# Interface mutations in a minibinder against a molybdate transport regulator

The target was a molybdate transport system regulatory protein from Cyclobacteriaceae, or possibly one domain of it. Its site comprised an exposed β-strand and the neighbouring helices.

Target sequence: MANKTLKIKCWIEVDESRFFGPGRAELLELIDTQGSVSKASKTMGMSYKKAWDMVTDLNTRSPEPFVLLQKGGSKGGSAELTEFGRKFLKQFQELERKLRIIAKEGEGLMAKL

Starting 87-residue minibinder: EEDEEDEKKRKKAKIYLEIEVKIKKDEDEKEDDEDDEDDKIERIFYRIYKEFAKYAKKVAIAFEKELGIPIVFVASFKFDERDDDDD

A model of the two together, with the target as the first chain:
Amino acid sequence: MANKTLKIKCWIEVDESRFFGPGRAELLELIDTQGSVSKASKTMGMSYKKAWDMVTDLNTRSPEPFVLLQKGGSKGGSAELTEFGRKFLKQFQELERKLRIIAKEGEGLMAKL
Amino acid sequence: EEDEEDEKKRKKAKIYLEIEVKIKKDEDEKEDDEDDEDDKIERIFYRIYKEFAKYAKKVAIAFEKELGIPIVFVASFKFDERDDDDD
């Protein structure tokens, strides 16, 4: 019946380098709910260093920071999204949602072939 | 300052859209009208692209306002037929 599958991926590059995509969106969402880069990285199965580098890159290459970081001692630091970061994240998530709808409609059309 | 910073002020963000179609063919279907099926698949790609392009303009305007950086969308697609065998 369905011999064909349709995958749609979307990401944003800034200065010819990947800036924001599904992985960074998931990281930010987890930071927003869990308040910690350490906890978010654990949930994603990602190293703390990699998650920290992603957050730092977003904050560095953006006109406003995405995440406010507070250094911590033995328990790790805390983190929260800025209003800019939260708004950016929601817009990207809305883009992803609409793309999933378009992909589902396209798969439906392809199934009629 | 502004002359040297023109390119930096003109940083561009690109929204990439990648569309991948995987086609699995039964071994019995090798003699079907592949040219007709390719035309139909291409029309479906075009419709998907039009829907995305219509929406992408709105998204680019919203992100440009938030980022302060001009945003261009980029669309590409892949056609992957090798999935069933490489013998």

Every structure and binding outcome here came from computation, not experiment. In the starting model, the binder's first strand paired with the target strand, and its second helix lay against the target helices. Each variant was made from the template, the best design at that point. Residues belong to the binder unless assigned to the target.

## The helical face and the paired strand

Binding-wise, the variant combining Val59 to Tyr and Glu66 to Ile was predicted to be improved. Tyr59 kept valine's contact with target Leu95 and reached target Glu94, hydrogen-bonding to its backbone. Ile66 gave up a salt bridge to target Lys87 but added contacts with target Phe84, Phe88 and Gln91, a partly aromatic patch that plausibly suits a nonpolar side chain. Both mutations entered the template.

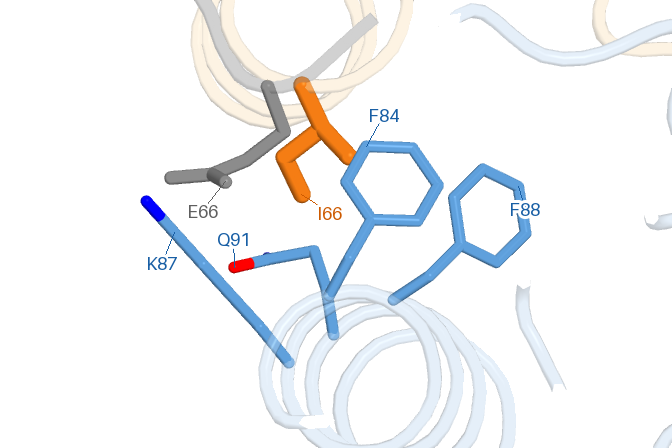
Glu66 to Ile, with the old side chain in gray, the new one in orange, and target Phe84, Lys87, Phe88 and Gln91 in blue. Dashes in these pictures mark polar contacts in a single prediction; the text follows the consensus of the predictions, so the two can differ.

With Glu18 to His and Lys24 to Thr, binding was expected to be comparable, and the template was kept. The salt bridge from Glu18 to target Lys9 disappeared, but both positions retained their backbone hydrogen bonds, which need no particular side chain.

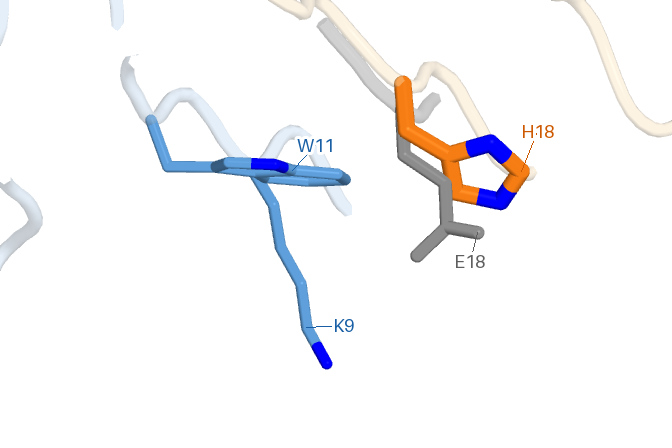
Glu18 to His beside target Lys9 and Trp11.

Incorporating Ile23 to Gln and Ile44 to Trp did not appreciably alter predicted affinity. Trp44 reached target Leu6 and hydrogen-bonded to the backbone of target Gly106 but left target Leu113, while Gln23 only grazed target Lys4. Gains and losses may have cancelled.

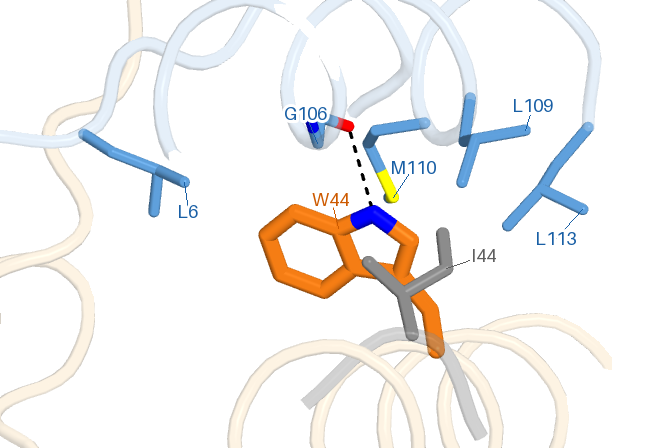
Ile44 to Trp among target Leu6, Gly106, Leu109, Met110 and Leu113.

What Lys40 to Tyr and Tyr59 to Ile produced was weaker computed binding. Position 40 still touched target Leu113, whereas Ile59 kept target Leu95 but lost both the contact and the hydrogen bond with target Glu94. Isoleucine's shorter reach was the likelier cause.

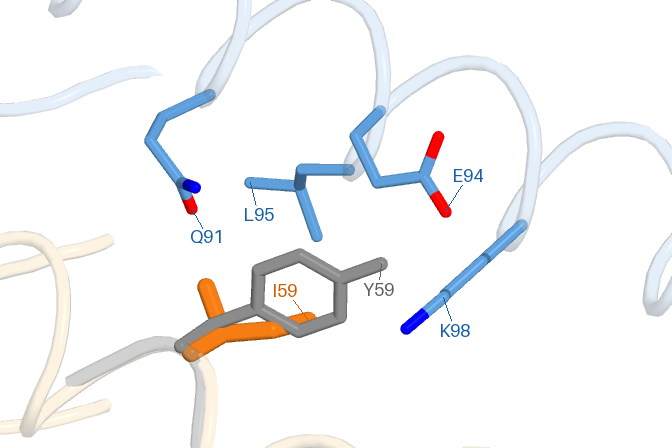
Tyr59 to Ile near target Gln91, Glu94, Leu95 and Lys98.

In the Leu17 to Arg and Ile44 to Gln variant, modelled recognition of the target was about the same. These polar replacements lost contact with target Ile8 and Met110, respectively. The binder also moved, breaking backbone hydrogen bonds to target Trp11, Glu13 and Asp15. New contacts, including a salt bridge from Lys22 to target Glu13, may have compensated.

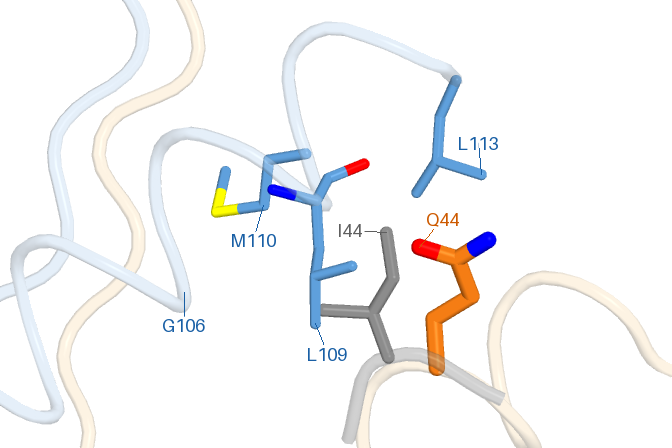
Ile44 to Gln with target Gly106, Leu109, Met110 and Leu113.

The combination of Glu18 to Trp, Ile44 to Leu, Ala62 to Tyr and Ile69 to Val was computed to be probably indistinguishable from the template. Trp18 lay against target Lys9 and Trp11 without the former salt bridge, Leu44 exchanged target Leu113 for Gly106, and Tyr62 reached target Lys87. The shorter Val69 lost target Val14.

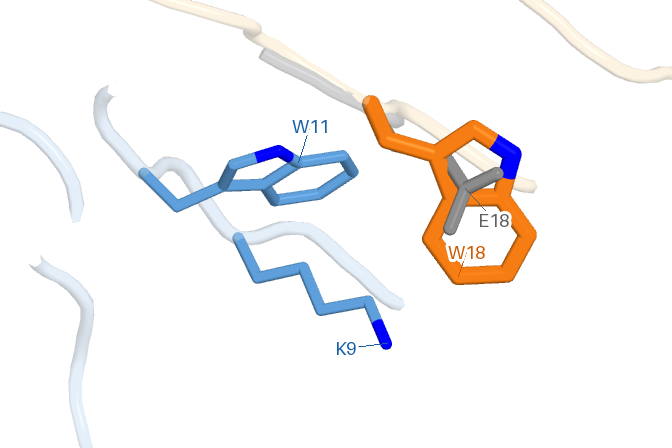
Glu18 to Trp beside target Lys9 and Trp11.

In predicted binding, the Glu20 to Asn and Lys40 to Glu variant was essentially unchanged. Asn20 preserved the backbone pairing with target Lys7, and Glu40 still met target Leu113, suggesting that neither original charge mattered much.

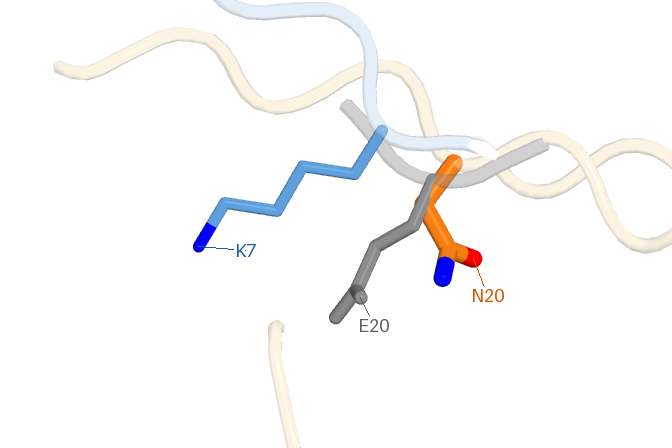
Glu20 to Asn opposite target Lys7.

When Ile23 to Met and Tyr59 to Arg were made, binding was expected to be poorer. Met23 lost target Lys4, and Arg59 hydrogen-bonded to target Gln91 instead of Glu94. The binder settled differently, losing its pairing with target Trp11, Glu13 and Asp15. A flexible, charged arginine may have been a poor substitute for the ring.

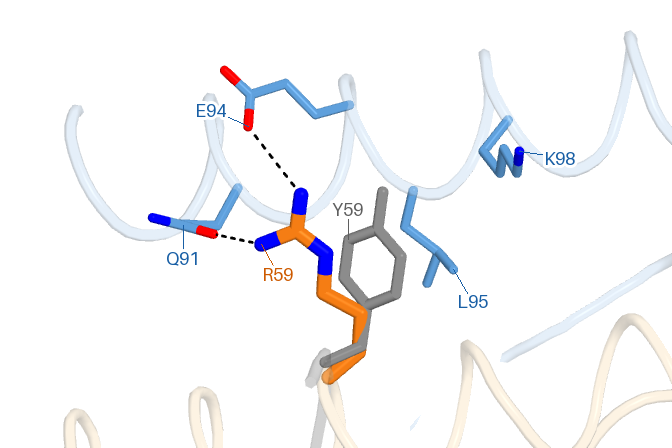
Tyr59 to Arg near target Gln91, Glu94, Leu95 and Lys98.

Introducing Glu20 to His and Lys22 to Ile left computed affinity much as it was. Both positions kept their backbone pairing. Ile22 replaced a like-charge approach to target Lys7 with side-chain packing, so that repulsion had probably cost little.

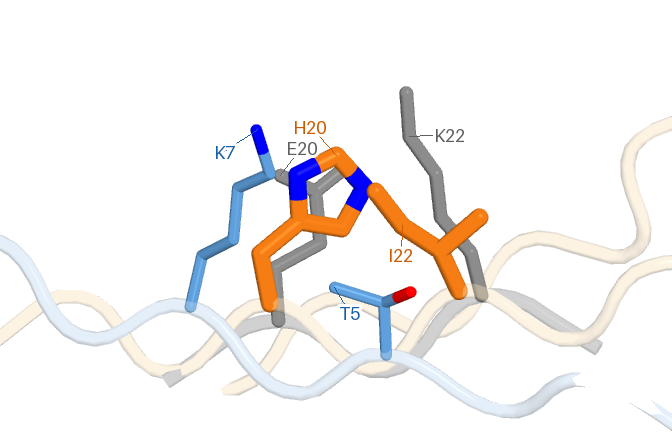
Lys22 to Ile and Glu20 to His opposite target Thr5 and Lys7.

Together, Arg10 to Gln, Lys14 to Arg, Glu20 to Gln and Ile66 to Ala produced no clear change in predicted binding. Position 10 stayed off the interface, and the strand positions remained paired. Ala66 lost target Lys87 and Gln91 yet still touched target Phe84 and Phe88, suggesting that a small nonpolar group sufficed.

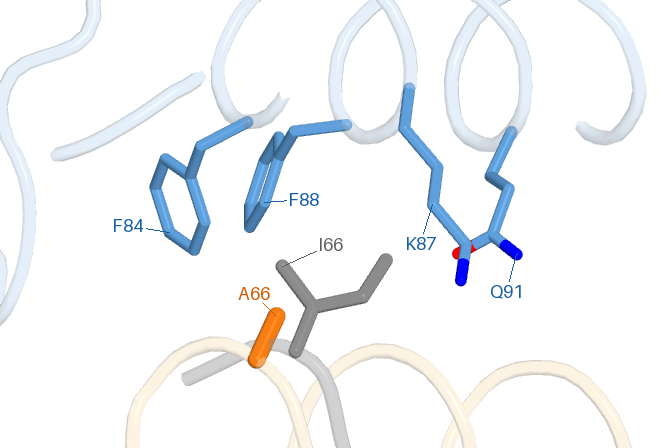
Ile66 to Ala with target Phe84, Lys87, Phe88 and Gln91.

In the variant carrying Ile15 to Met, Tyr16 to His, Lys22 to Thr and Phe63 to Tyr, modelled recognition was intact but no better. Met15 rested against target Cys10, His16 hydrogen-bonded to target Glu13, and Thr22 removed the like charge near target Lys7. Tyr63 kept the ring's contacts and added a hydrogen bond to the backbone of target Phe92. New hydrogen bonds may merely have repaid the cost of shedding water.

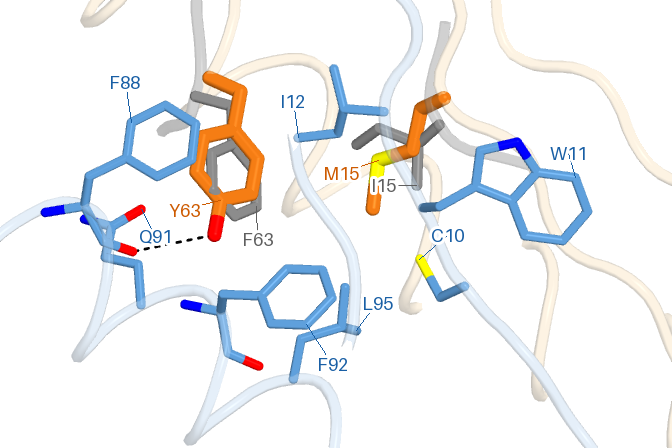
Phe63 to Tyr and Ile15 to Met among target Cys10, Ile12, Phe88, Gln91 and Phe92.

## Around target Trp11 and Ile12

The set of Arg10 to Met, Tyr16 to Leu, Glu31 to Asn and Glu37 to Thr was predicted to bind more tightly than the template, and all four were carried forward. Leu16 covered target Trp11 and Glu13 as tyrosine had. Positions 10 and 31 made no lasting contact, and Thr37 lost target Leu113 and a salt bridge to target Lys4. Elsewhere, Lys12 gained a hydrogen bond to target Asp15, but the contacts did not clearly explain the improvement.

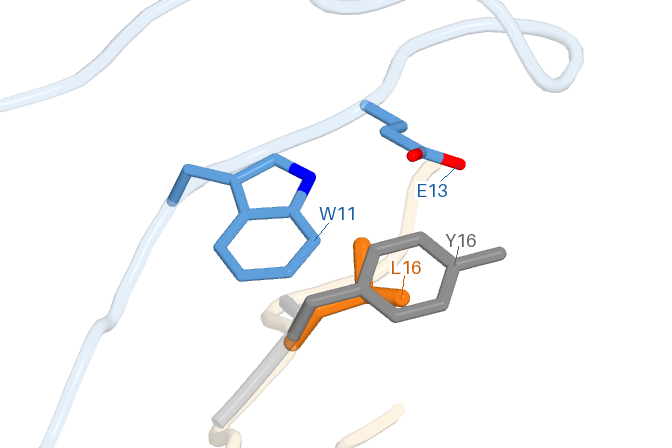
Tyr16 to Leu beside target Trp11 and Glu13.

In computed binding, the Glu18 to Leu and Ile71 to Trp variant was impaired. Leu18 lost the salt bridge to target Lys9, a loss tolerated earlier. Trp71 leaned on target Ile12, which isoleucine had only brushed, while Ala62 lost target Gln91 and Tyr59 lost its hydrogen bond. The bulky indole may have disturbed the helix.

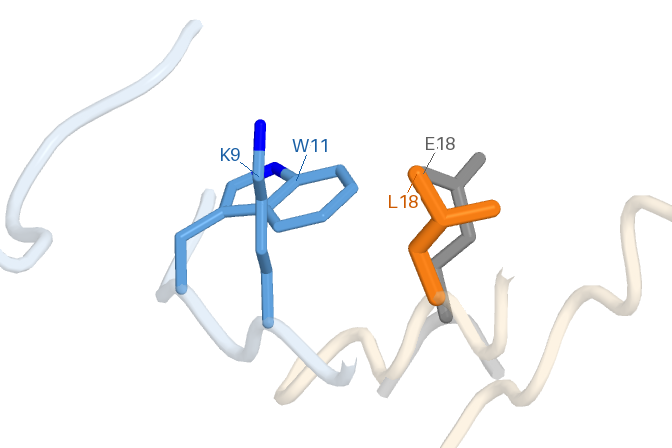
Glu18 to Leu beside target Lys9 and Trp11.

## The hydrophobic centre and its margins

With Lys11 to Met, Lys24 to Met, Phe52 to Tyr and Ile71 to Leu, binding was expected to be poorer. Met11 lost target Asp15, Met24 no longer paired with target Asn3, and the binder was displaced, although Leu71 engaged target Ile12. Tyr52 kept target Leu99 but lost target Leu95 and Ile102, perhaps because its hydroxyl fitted poorly in these nonpolar surroundings.

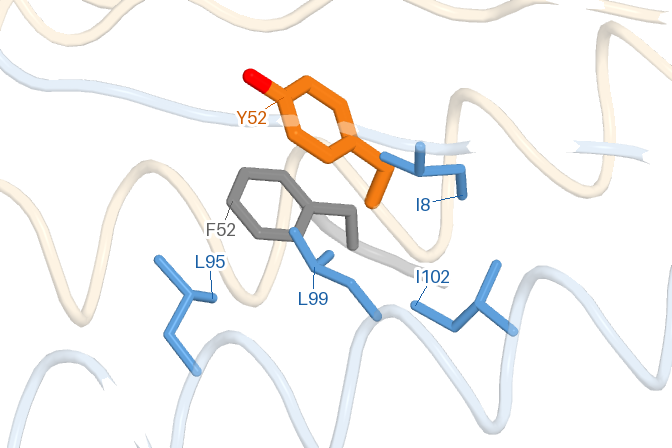
Phe52 to Tyr among target Ile8, Leu95, Leu99 and Ile102.

Incorporating Lys14 to Arg and Ile71 to Val did not noticeably alter predicted affinity. Arg14 added a salt bridge to target Glu13, possibly worth little in competition with water, and Val71 gave up only a marginal contact with target Ile12.

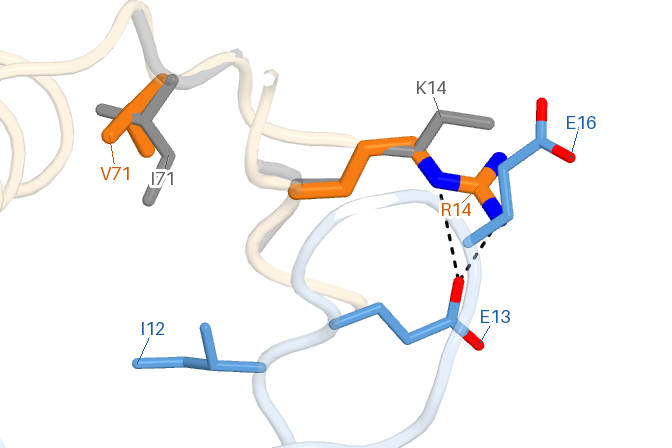
Lys14 to Arg and Ile71 to Val with target Ile12, Glu13 and Glu16.

What Leu16 to Gln, Ile48 to Phe, Tyr59 to His and Phe63 to Thr produced was far weaker modelled binding. Gln16 lost target Trp11 and Glu13, and Thr63 kept target Phe88 but lost target Ile12, Gln91 and Phe92. Phe48 added contact with target Glu105, His59 hydrogen-bonded to target Gln91 rather than Glu94, and the binder changed position. Lost nonpolar packing probably contributed, although no mutation was isolated.

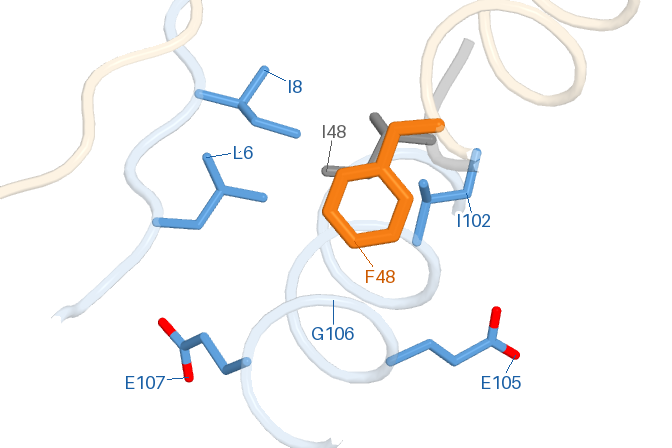
Ile48 to Phe near target Leu6, Ile102, Glu105 and Gly106.

In the Asp26 to Thr and Phe52 to Ala variant, predicted recognition was better, and both mutations were retained. Thr26 came just within reach of target Asn3. Ala52 only skimmed target Ile8, Leu99 and Ile102, but Ile15 gained contact with target Cys10, and Ile19 and Val21 with target Leu6. Removing the ring may have let the strand settle closer. The Glu18 salt bridge and Tyr59 hydrogen bond both disappeared, suggesting that neither was essential.

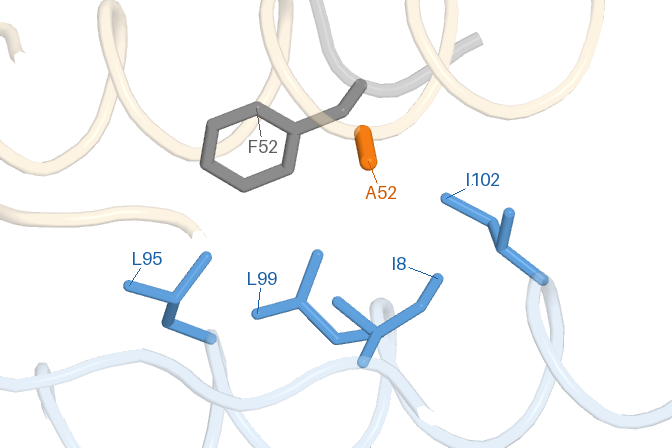
Phe52 to Ala among target Ile8, Leu95, Leu99 and Ile102.

## The interface as a whole

This last variant was the best overall, with far better predicted binding than the starting design. It carried Met10, Leu16, Thr26, Asn31, Thr37, Ala52, Tyr59 and Ile66.

Final sequence: EEDEEDEKKMKKAKILLEIEVKIKKTEDEKNDDEDDTDDKIERIFYRIYKEAAKYAKKYAIAFEKILGIPIVFVASFKFDERDDDDD

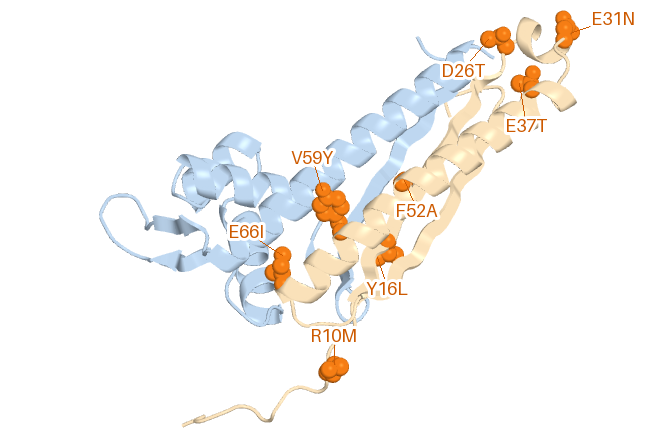
The final complex, with the target in pale blue, the binder in pale orange, and side chains that differ from the start as orange spheres.

The predictions favored a binder strand paired along target Asn3 to Asp15, with nonpolar residues at 15, 17, 19 and 21 and leucine at 16. Side chains at 14, 20 and 22 were tolerant, and added polar contacts brought no evident benefit. On the helix, Ile44 and Ile48 covered the region from target Ile102 to Leu113, with 44 accepting varied replacements.

Because mutations were always made in groups, preferences at single positions remain inferences. The models favored a small residue at 52, tyrosine at 59 against target Glu94 and Leu95, an aromatic ring at 63 among target Ile12, Phe88 and Phe92, and a nonpolar residue at 66. They disfavored variants that replaced Tyr59, removed the ring at 63, or placed glutamine at 16, tyrosine at 52, or tryptophan or leucine at 71.